Minibinder trials against a gamma-glutamylcyclotransferase AIG2-like domain protein

The target is a gamma-glutamylcyclotransferase AIG2-like domain-containing protein from Eubacteriales, and the binder is an 85-residue minibinder.

Target sequence: MKEKLYIAYGSNLDQRQMARRCPTAEVVCSGMLYGHELLFRGSQFGAVATVVPKPGACVPVLVWKIKPSDERALDLYEGFPHLYRKENLSVTMDGGERDIMAYVMTGEREYGVPARSYYETIARGYADAGFDIGVLNEAVQESVRRMLDEMAPEEELNETWQMML

Starting binder sequence: SVEEDSRKIFFPVLPLLRDRLNANIEALAATPPGSPRAERLIRNIERITRIIRLLILDHLPGDGDDDDDDDNPVLRAARRARRHN

Predicted complex (target, then binder):
Amino acid sequence: MKEKLYIAYGSNLDQRQMARRCPTAEVVCSGMLYGHELLFRGSQFGAVATVVPKPGACVPVLVWKIKPSDERALDLYEGFPHLYRKENLSVTMDGGERDIMAYVMTGEREYGVPARSYYETIARGYADAGFDIGVLNEAVQESVRRMLDEMAPEEELNETWQMML
Amino acid sequence: SVEEDSRKIFFPVLPLLRDRLNANIEALAATPPGSPRAERLIRNIERITRIIRLLILDHLPGDGDDDDDDDNPVLRAARRARRHN
């Protein structure tokens, strides 16, 4: 039975849901994903979590030990390979850095707001792991700001404001 | 609590949406009908209005919405995202 490590940064932080989804998965420790930011993408309403490279940013993660049956369940849950792909990311833990598998959203998808129940699942995971809820809340607000920036009337405003002023 | 944290996200997000909606409505009123800019503003208004409606409905007390504990928000997002391929 070959076990591997996997990091969660979204809904799989909720250990009660994870126990149902992946009955043999075990928490190893928490860690930090430096050089990445947490964002909500994939839909304007009901967006889901991903991580994107960003110098100076970081995302708290939970390191899971999973069996092959757990990984198959995660693949189904994550919509692999269409919505999420697998990528090894450098995770800072006690004892240094390790390359650990994560699900990372595919493509350049629109930003959005997460649904209430999905946000609450992640927030429960943050509370259980002792993570700073401010990271989660800033990710939601930043994702909404980016969604709204794409809907700003000002995209053409540099040319238009000269006409209206 | 988690419920308090959820309210803290909902209340700041809704005013941002309403402010952006109003900005697009004002801009549309000053824009020639049928222009490419007017069409973009109309699409923005429709999108923002839909998001506001869904957000408000999502935060109403559910009379039966929560009886589907097997809902998978990730797969739901995946189904929406397939429209962009």
């Amino acid at each position: 039975m070959k076990e591997k490590l996997y990091i969660a940064y979204g809904s799989n932080l909720d250990q009660r849901q994870m126990a149902r989804r992946c009955p043999t998965a075990e928490v190893v420790c928490s860690g930090m994903l430096y050089g990445h930011e947490l964002l909500f993408r994939g839909s304007q309403f009901g967006a889901v979590a991903t991580v994107v490279p960003k110098p100076g940013a970081c995302v708290p993660v939970l390191v899971w030990k999973i069996k092959p049956s757990d990984e198959r369940a995660l693949d189904l849950y994550e919509g692999f390979p269409h919505l999420y792909r697998k990528e090894n990311l450098s995770v800072t833990m006690d004892g240094g850095e390790r390359d650990i598998m994560a699900y990372v959203m595919t493509g350049e998808r629109e930003y959005g707001v997460p649904a209430r129940s999905y946000y609450e699942t992640i927030a429960r995971g943050y509370a259980d792991a002792g993570f700073d809820i401010g990271v989660l809340n800033e990710a939601v607000q930043e994702s909404v700001r980016r969604m709204l920036d794409e809907m700003a009337p000002e995209e053409e405003l540099n040319e238009t404001w000269q006409m209206m002023l | 609590s988690v419920e308090e944290d959820s309210r803290k996200i909902f209340f700041p997000v809704l005013p941002l949406l309403r402010d952006r909606l109003n900005a697009n409505i004002e801009a549309l009123a000053a824009t020639p009908p049928g222009s490419p800019r007017a069409e973009r503003l109309i699409r923005n208004i429709e999108r923002i209005t839909r998001i506001i409606r869904l957000l408000i409905l999502d935060h109403l007390p559910g009379d039966g919405d929560d009886d589907d504990d097997d809902d998978n928000p990730v797969l739901r997002a995946a189904r929406r995202a397939r429209r962009h391929n």

Every structure and every outcome on this page is a model's computed opinion of the interface, not something measured in a lab.

Trial 1 is A81L, made on the starting design, which serves as the first parent. A81 sits in the binder's third helix, near its C-terminal end, where its small side chain comes only marginally close to the target's G42, L83 and R109. In our computational screen, A81L is predicted to leave binding unchanged. The longer L81 does reach further and rests against the target's R109. A greasy side chain gains little from a charged, well-solvated arginine, which may be why the extra contact brings no predicted benefit. The parent stays as it was.

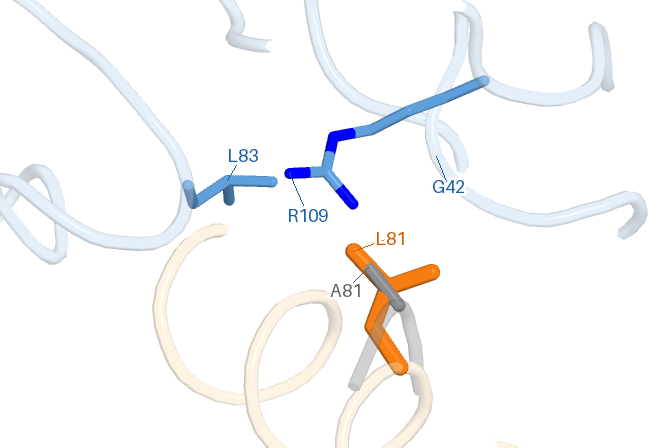
Close-up of A81L, with the old side chain in gray, the new one in orange and the target's G42, L83 and R109 in blue. Throughout, dashed lines are the polar contacts of just the one model drawn; some don't hold up in repeat predictions, and the text doesn't count them.

Trial 2 is R40L. R40 is in the binder's second helix, and its side chain hydrogen-bonds to the backbone of the target's A152. Under R40L, the predicted affinity of this binder does not move. L40 cannot make that hydrogen bond, and it has only slight contact with the target's A152 and E154. The likely reading is that this one polar contact is worth little overall, perhaps because an arginine gives up water to make it. The change is not carried forward.

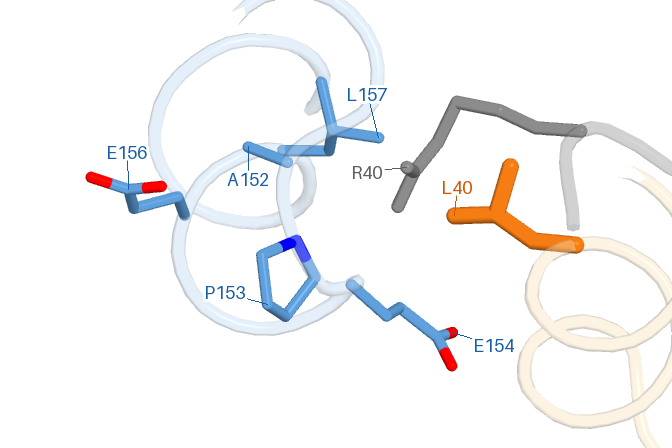
Close-up of R40L, with the target's A152, P153, E154, E156 and L157.

Trial 3 is V2A. V2 is at the start of the binder's first helix, where it lies against the target's E120, A123 and R124. V2A in the binder, when compared with the parent, produces equivalent predicted binding. The shorter A2 still meets E120 and R124 but no longer A123, while the binder's D5 picks up a contact with the target's I133. Two of the three neighbors here are charged, so there is probably not much greasy surface for valine to cover, and trimming it costs little. The parent stands.

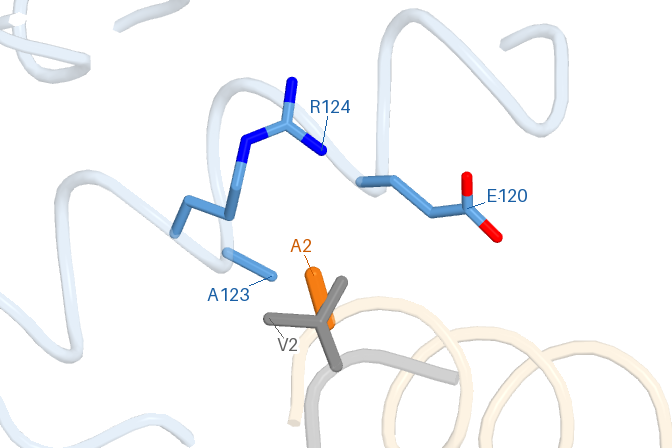
Close-up of V2A, with the target's E120, A123 and R124.

Trial 4 is V2W, at the same position and on the same parent, so V2 again starts out against the target's E120, A123 and R124. This time the side chain grows instead of shrinking. Should V2W be made, recognition of the target is predicted to continue unaltered. W2 keeps only E120 as a clear neighbor. Elsewhere, the binder's R40 comes to lie on the target's P153, and L55 on V113. A large aromatic ring appears to find no pocket at this end of the helix, so its extra surface earns nothing. The parent is kept.

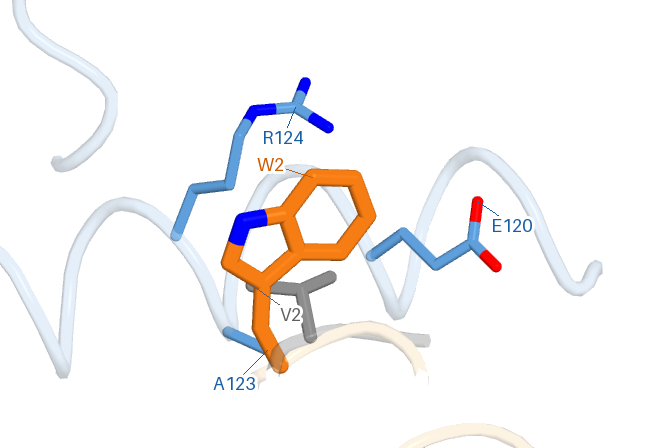
Close-up of V2W, with the target's E120, A123 and R124.

Trial 5 is L17D. L17 is in the middle of the binder's first helix, and its side chain is set against the target's L148, one leucine on another. Here's what L17D does to this binder: it lowers predicted affinity, and by a large margin. With D17 in place, the model no longer settles on a trustworthy arrangement of the two proteins, so there are no new contacts to read. The probable cause is simple: aspartate is charged and holds on to water, and it cannot replace a greasy side chain facing a leucine. The change is dropped.

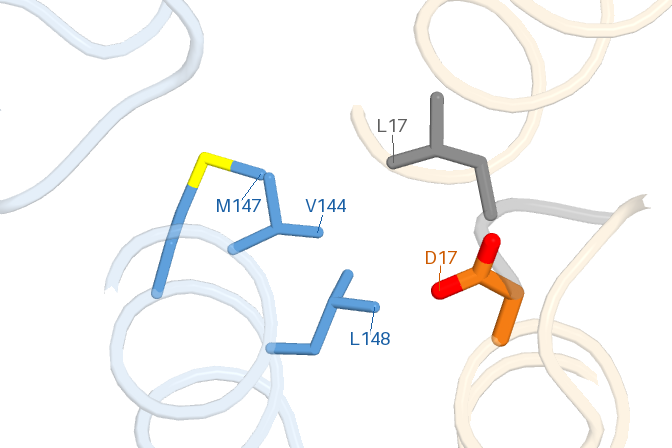
Close-up of L17D, the variant laid onto the earlier design's pose, with the target's V144, M147 and L148.

Trial 6 is L16F. L16 is next door in the first helix, but it has only a light contact with the target's L148. Seemingly, the L16F variant's predicted affinity for the target, compared with that of the parent, is the same. F16 meets L148 just as lightly as the leucine did. Around it, the binder's R20 now lies along the target's M151, and N24 against P153. Swapping one greasy side chain for another at a spot with so little contact would not be expected to matter much. The parent stays.

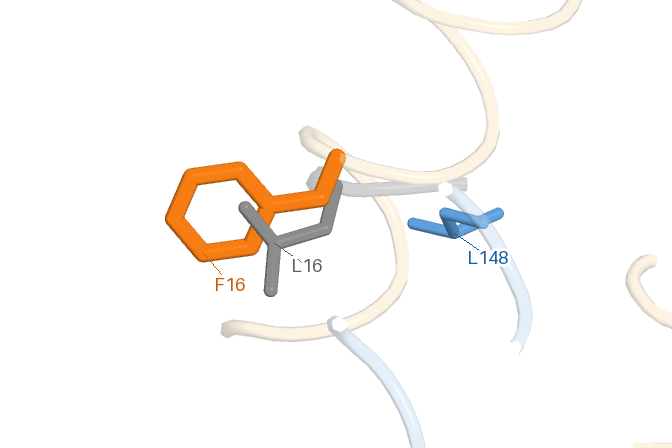
Close-up of L16F, with the target's L148.

Trial 7 is A23G. A23 is further along the first helix, and its methyl group rests on the target's P153. In our computational screen, A23G is predicted to leave binding unchanged. G23 has no side chain to offer, and it makes no lasting contact with the target. The lost methyl group is small, and other binder residues, such as A27 and L41, also lie against P153 in the starting design, which may cover the loss. The parent is unchanged.

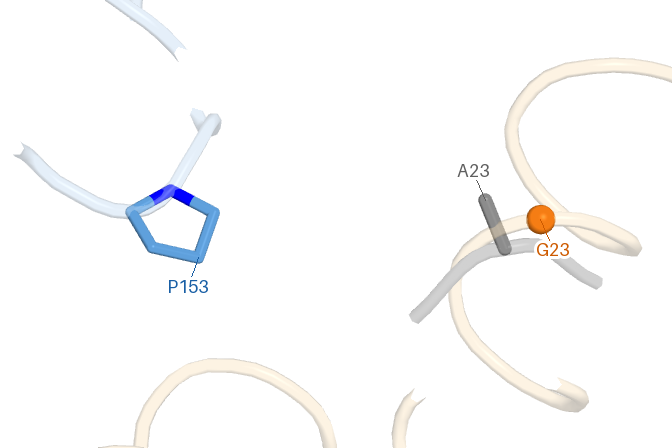
Close-up of A23G, with the target's P153.

Trial 8 is P73G. P73 sits at the start of the binder's third helix, just after the long acidic loop, and its ring lies against the target's Y118. Under P73G, the predicted affinity of this binder moves upward. Yet G73 only brushes the target's V48 and Y118, and the one new contact is the binder's L75 against Y77. These contacts do not account for the gain. Glycine is more flexible than proline, so the segment may settle more easily, but that is a guess. G73 is carried forward, and the design containing it becomes the parent.

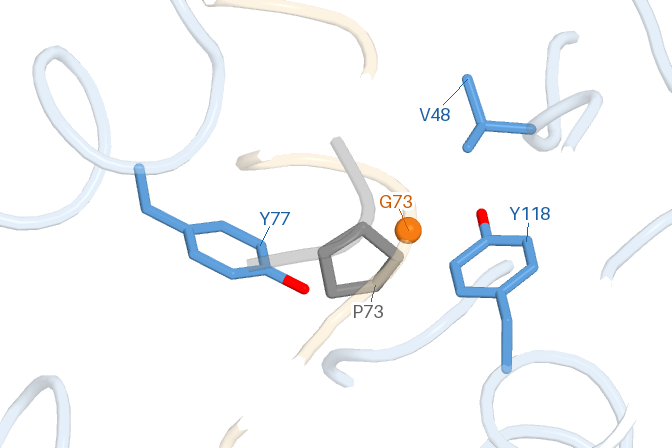
Close-up of P73G, with the target's V48, Y77 and Y118.

Trial 9 is I9L, made on the P73G parent. I9 is in the first helix, where it lies against the target's Y119 and V140. I9L in the binder, when compared with the parent, produces equivalent predicted binding. L9 touches the same two target residues. Isoleucine and leucine have the same atoms in a different branching pattern, so they are about equally greasy, and this site does not seem to distinguish between their shapes. The parent keeps its isoleucine.

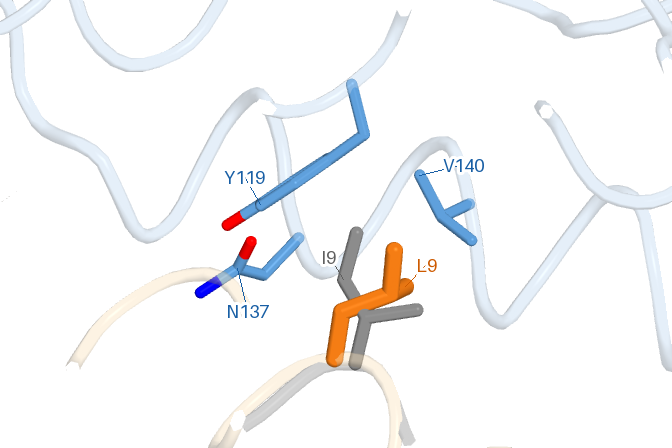
Close-up of I9L, with the target's Y119, N137 and V140.

Trial 10 is L55N. L55 is in the second helix, and in this parent it makes light contact with the target's F45 and V113. Should L55N be made, recognition of the target is predicted to deteriorate. N55 retains a faint contact with F45 and none with V113. The binder's R37 gains a hydrogen bond to the backbone of P153, but two greasy contacts in the first helix disappear: V13 with V144, and L17 with L148. A polar amide next to a phenylalanine is a poor match, which probably explains at least part of the loss. The parent stands.

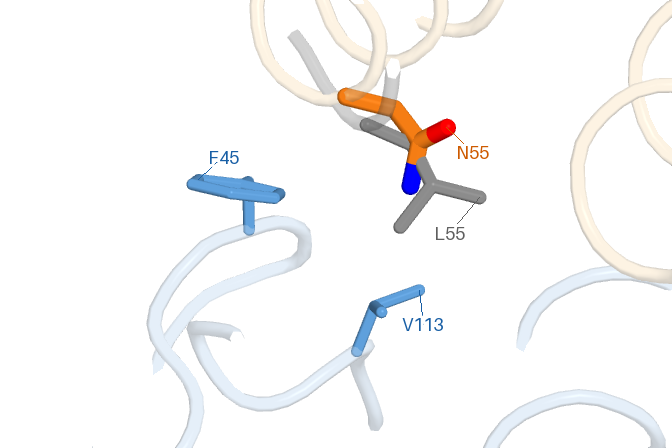
Close-up of L55N, with the target's F45 and V113.

Trial 11 is N44I. N44 is in the second helix, where its side chain hydrogen-bonds to the backbone of the target's M151 and also lies against that residue. Here's what N44I does to this binder: it keeps predicted affinity unchanged. I44 gives up the hydrogen bond but spreads over the target's M151, A152 and P153. The added greasy contact may roughly pay for the polar one that is lost, so either kind of side chain looks workable here. The parent keeps its asparagine.

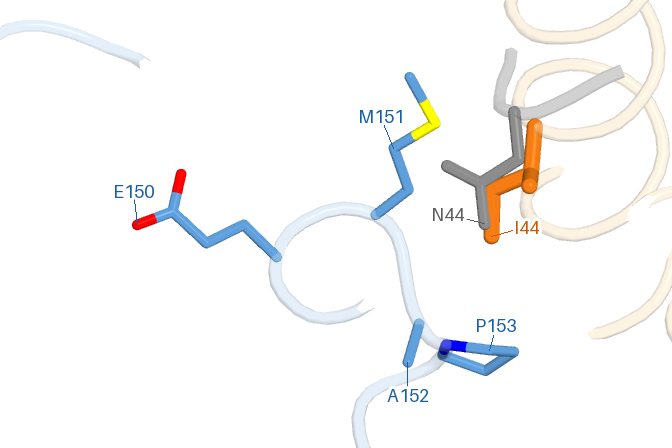
Close-up of N44I, with the target's E150, M151, A152 and P153.

Trial 12 is A77G. A77 is in the third helix, one turn on from G73, and its methyl group meets the target's V48. Seemingly, the A77G variant's predicted affinity for the target, compared with that of the parent, is higher. The modelled pose shifts, and G77 has no lasting contact with the target. Nearby contacts go too: the binder's V74 leaves V48 and Y118, and L75 leaves Y77. A gain that comes with fewer contacts is not explained by them. It may mean that this helix was adding little where it lay. G77 is carried forward, so the parent now has both G73 and G77.

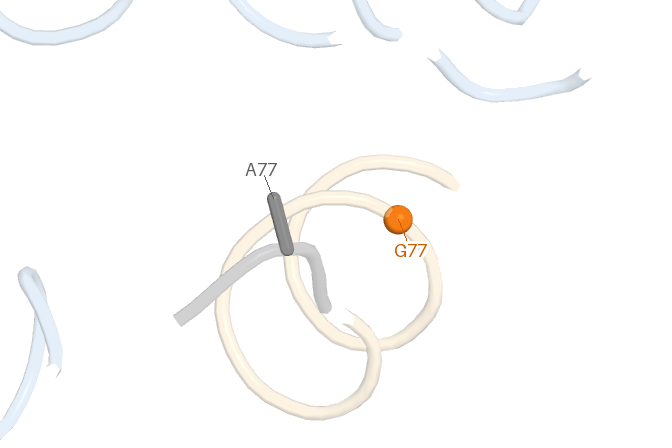
Close-up of A77G, the old binder laid onto the new pose, with no target residue close enough to be drawn.

Trial 13 is L55A, a second change at L55, now on the G73/G77 parent. Here L55 lies firmly against the target's F45. In our computational screen, L55A is predicted to weaken binding, and strongly. A55 only just reaches F45, and the pose shifts. The binder's L16 trades L148 for Q141 and V144, R20 forms a salt bridge with D149, and F10 loses P114 and Y119. Alanine is greasy enough but short, so the likely problem is the space it leaves beside the phenylalanine. The parent stays.

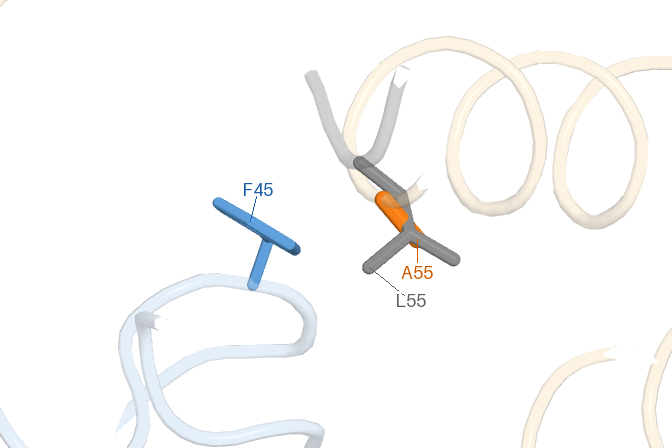
Close-up of L55A, with the target's F45.

Trial 14 is F10M. F10 is in the first helix, and its ring is surrounded by the target's V113, P114, R116 and Y119. Under F10M, the predicted affinity of this binder moves downward. M10 keeps none of those contacts in a lasting way, and the pose shifts. The binder's P12 moves onto Q141, L16 swaps L148 for R145, L17 meets V144, and R20 leaves M151 and A152. Methionine is also greasy, so greasiness alone does not seem to be enough; the flat, rigid aromatic ring probably matters. The change is dropped.

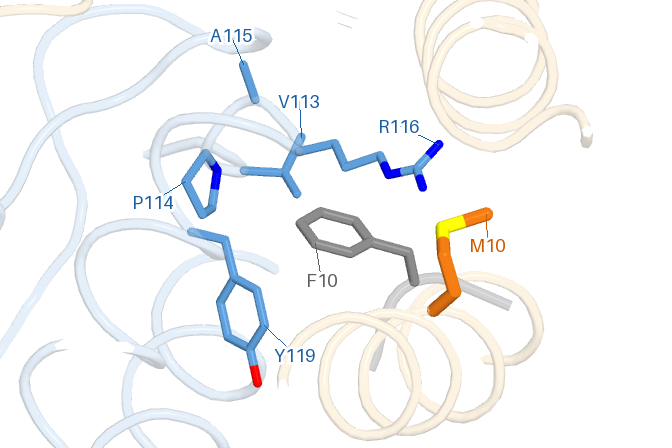
Close-up of F10M, with the target's V113, P114, A115, R116 and Y119.

Trial 15 is V2I, which returns to the start of the first helix, where V2 still lies against the target's E120, A123 and R124. V2I in the binder, when compared with the parent, produces equivalent predicted binding. I2 touches the same three residues. Further away, the binder's R37 forms a salt bridge with E155 and R40 meets E154, while R47 leaves Q44. One extra carbon makes little difference at a site that tolerates alanine and tryptophan as well. The parent keeps its valine.

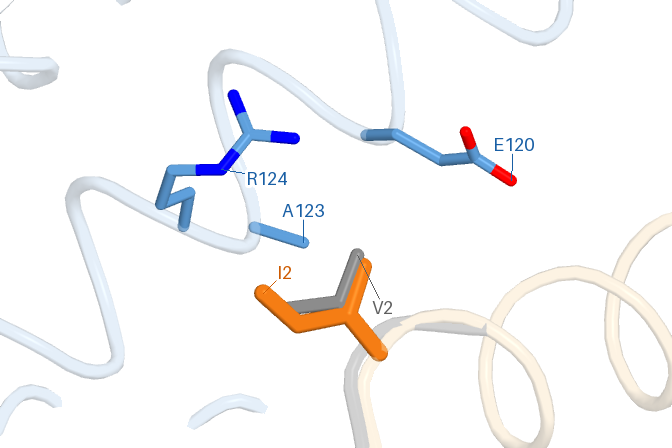
Close-up of V2I, with the target's E120, A123 and R124.

Trial 16 is V74E. V74 is in the third helix, and since A77G it has no lasting contact with the target. Should V74E be made, recognition of the target is predicted to continue unaltered. E74 makes no lasting contact either, although the pose shifts. With the side chain away from the target before and after, even a new negative charge would be expected to have little effect. The parent stays.

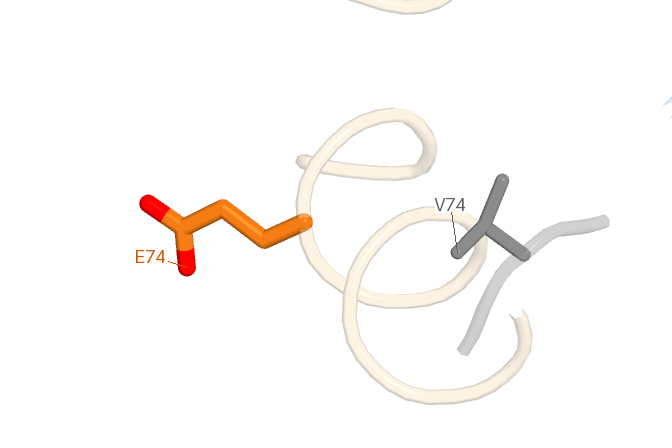
Close-up of V74E, the old binder laid onto the new pose, with no target residue close enough to be drawn.

The best design overall is therefore the starting binder with P73G/A77G, and it is predicted to bind better than the start.

Final binder sequence: SVEEDSRKIFFPVLPLLRDRLNANIEALAATPPGSPRAERLIRNIERITRIIRLLILDHLPGDGDDDDDDDNGVLRGARRARRHN

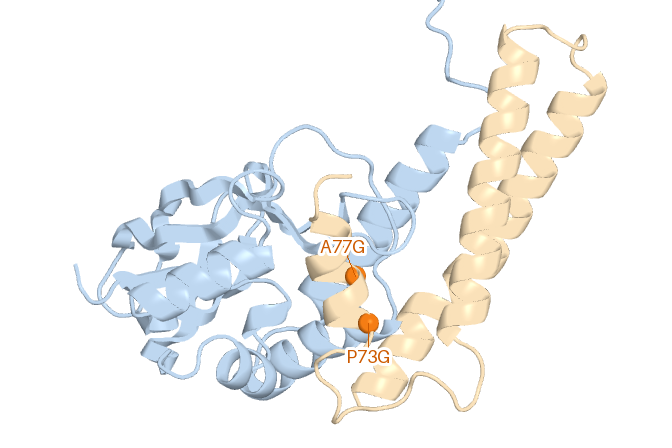
The whole final complex, with the target in pale blue, the binder in pale orange and the side chains that differ from the start as orange spheres.

What this target wants, as far as the predictions go, is a greasy face on the binder's first two helices. Three positions stand out. Position 17 favors a greasy side chain against the target's L148, and a negative charge there is heavily penalized. Position 55 favors one that is both greasy and long enough to cover F45, since neither polar asparagine nor short alanine does the job. Position 10 favors an aromatic ring among V113, P114, R116 and Y119, where methionine falls short.

Other positions are more forgiving. Position 9 accepts isoleucine or leucine beside Y119 and V140. Position 44 accepts a hydrogen bond to the backbone of M151 or a greasy side chain in its place. Position 2 takes small, medium and large side chains alike, and the single changes tried at 16, 23 and 40 make no predicted difference. In the final model, S6 hydrogen-bonds to E120, R20 to the backbone of L148, and D58 to the backbone of R116. These look worth keeping, but none of them was tested.

The third helix is the puzzle. Glycine at 73 and at 77 each brings a predicted gain, one on top of the other, while contacts there thin out, and the reason remains open. Larger or charged side chains at 81 and 74 change nothing. The predictions favor protecting the greasy contacts of the first two helices, avoiding charged, polar or undersized replacements at their key positions, and not counting on extra contacts from the third helix to improve binding.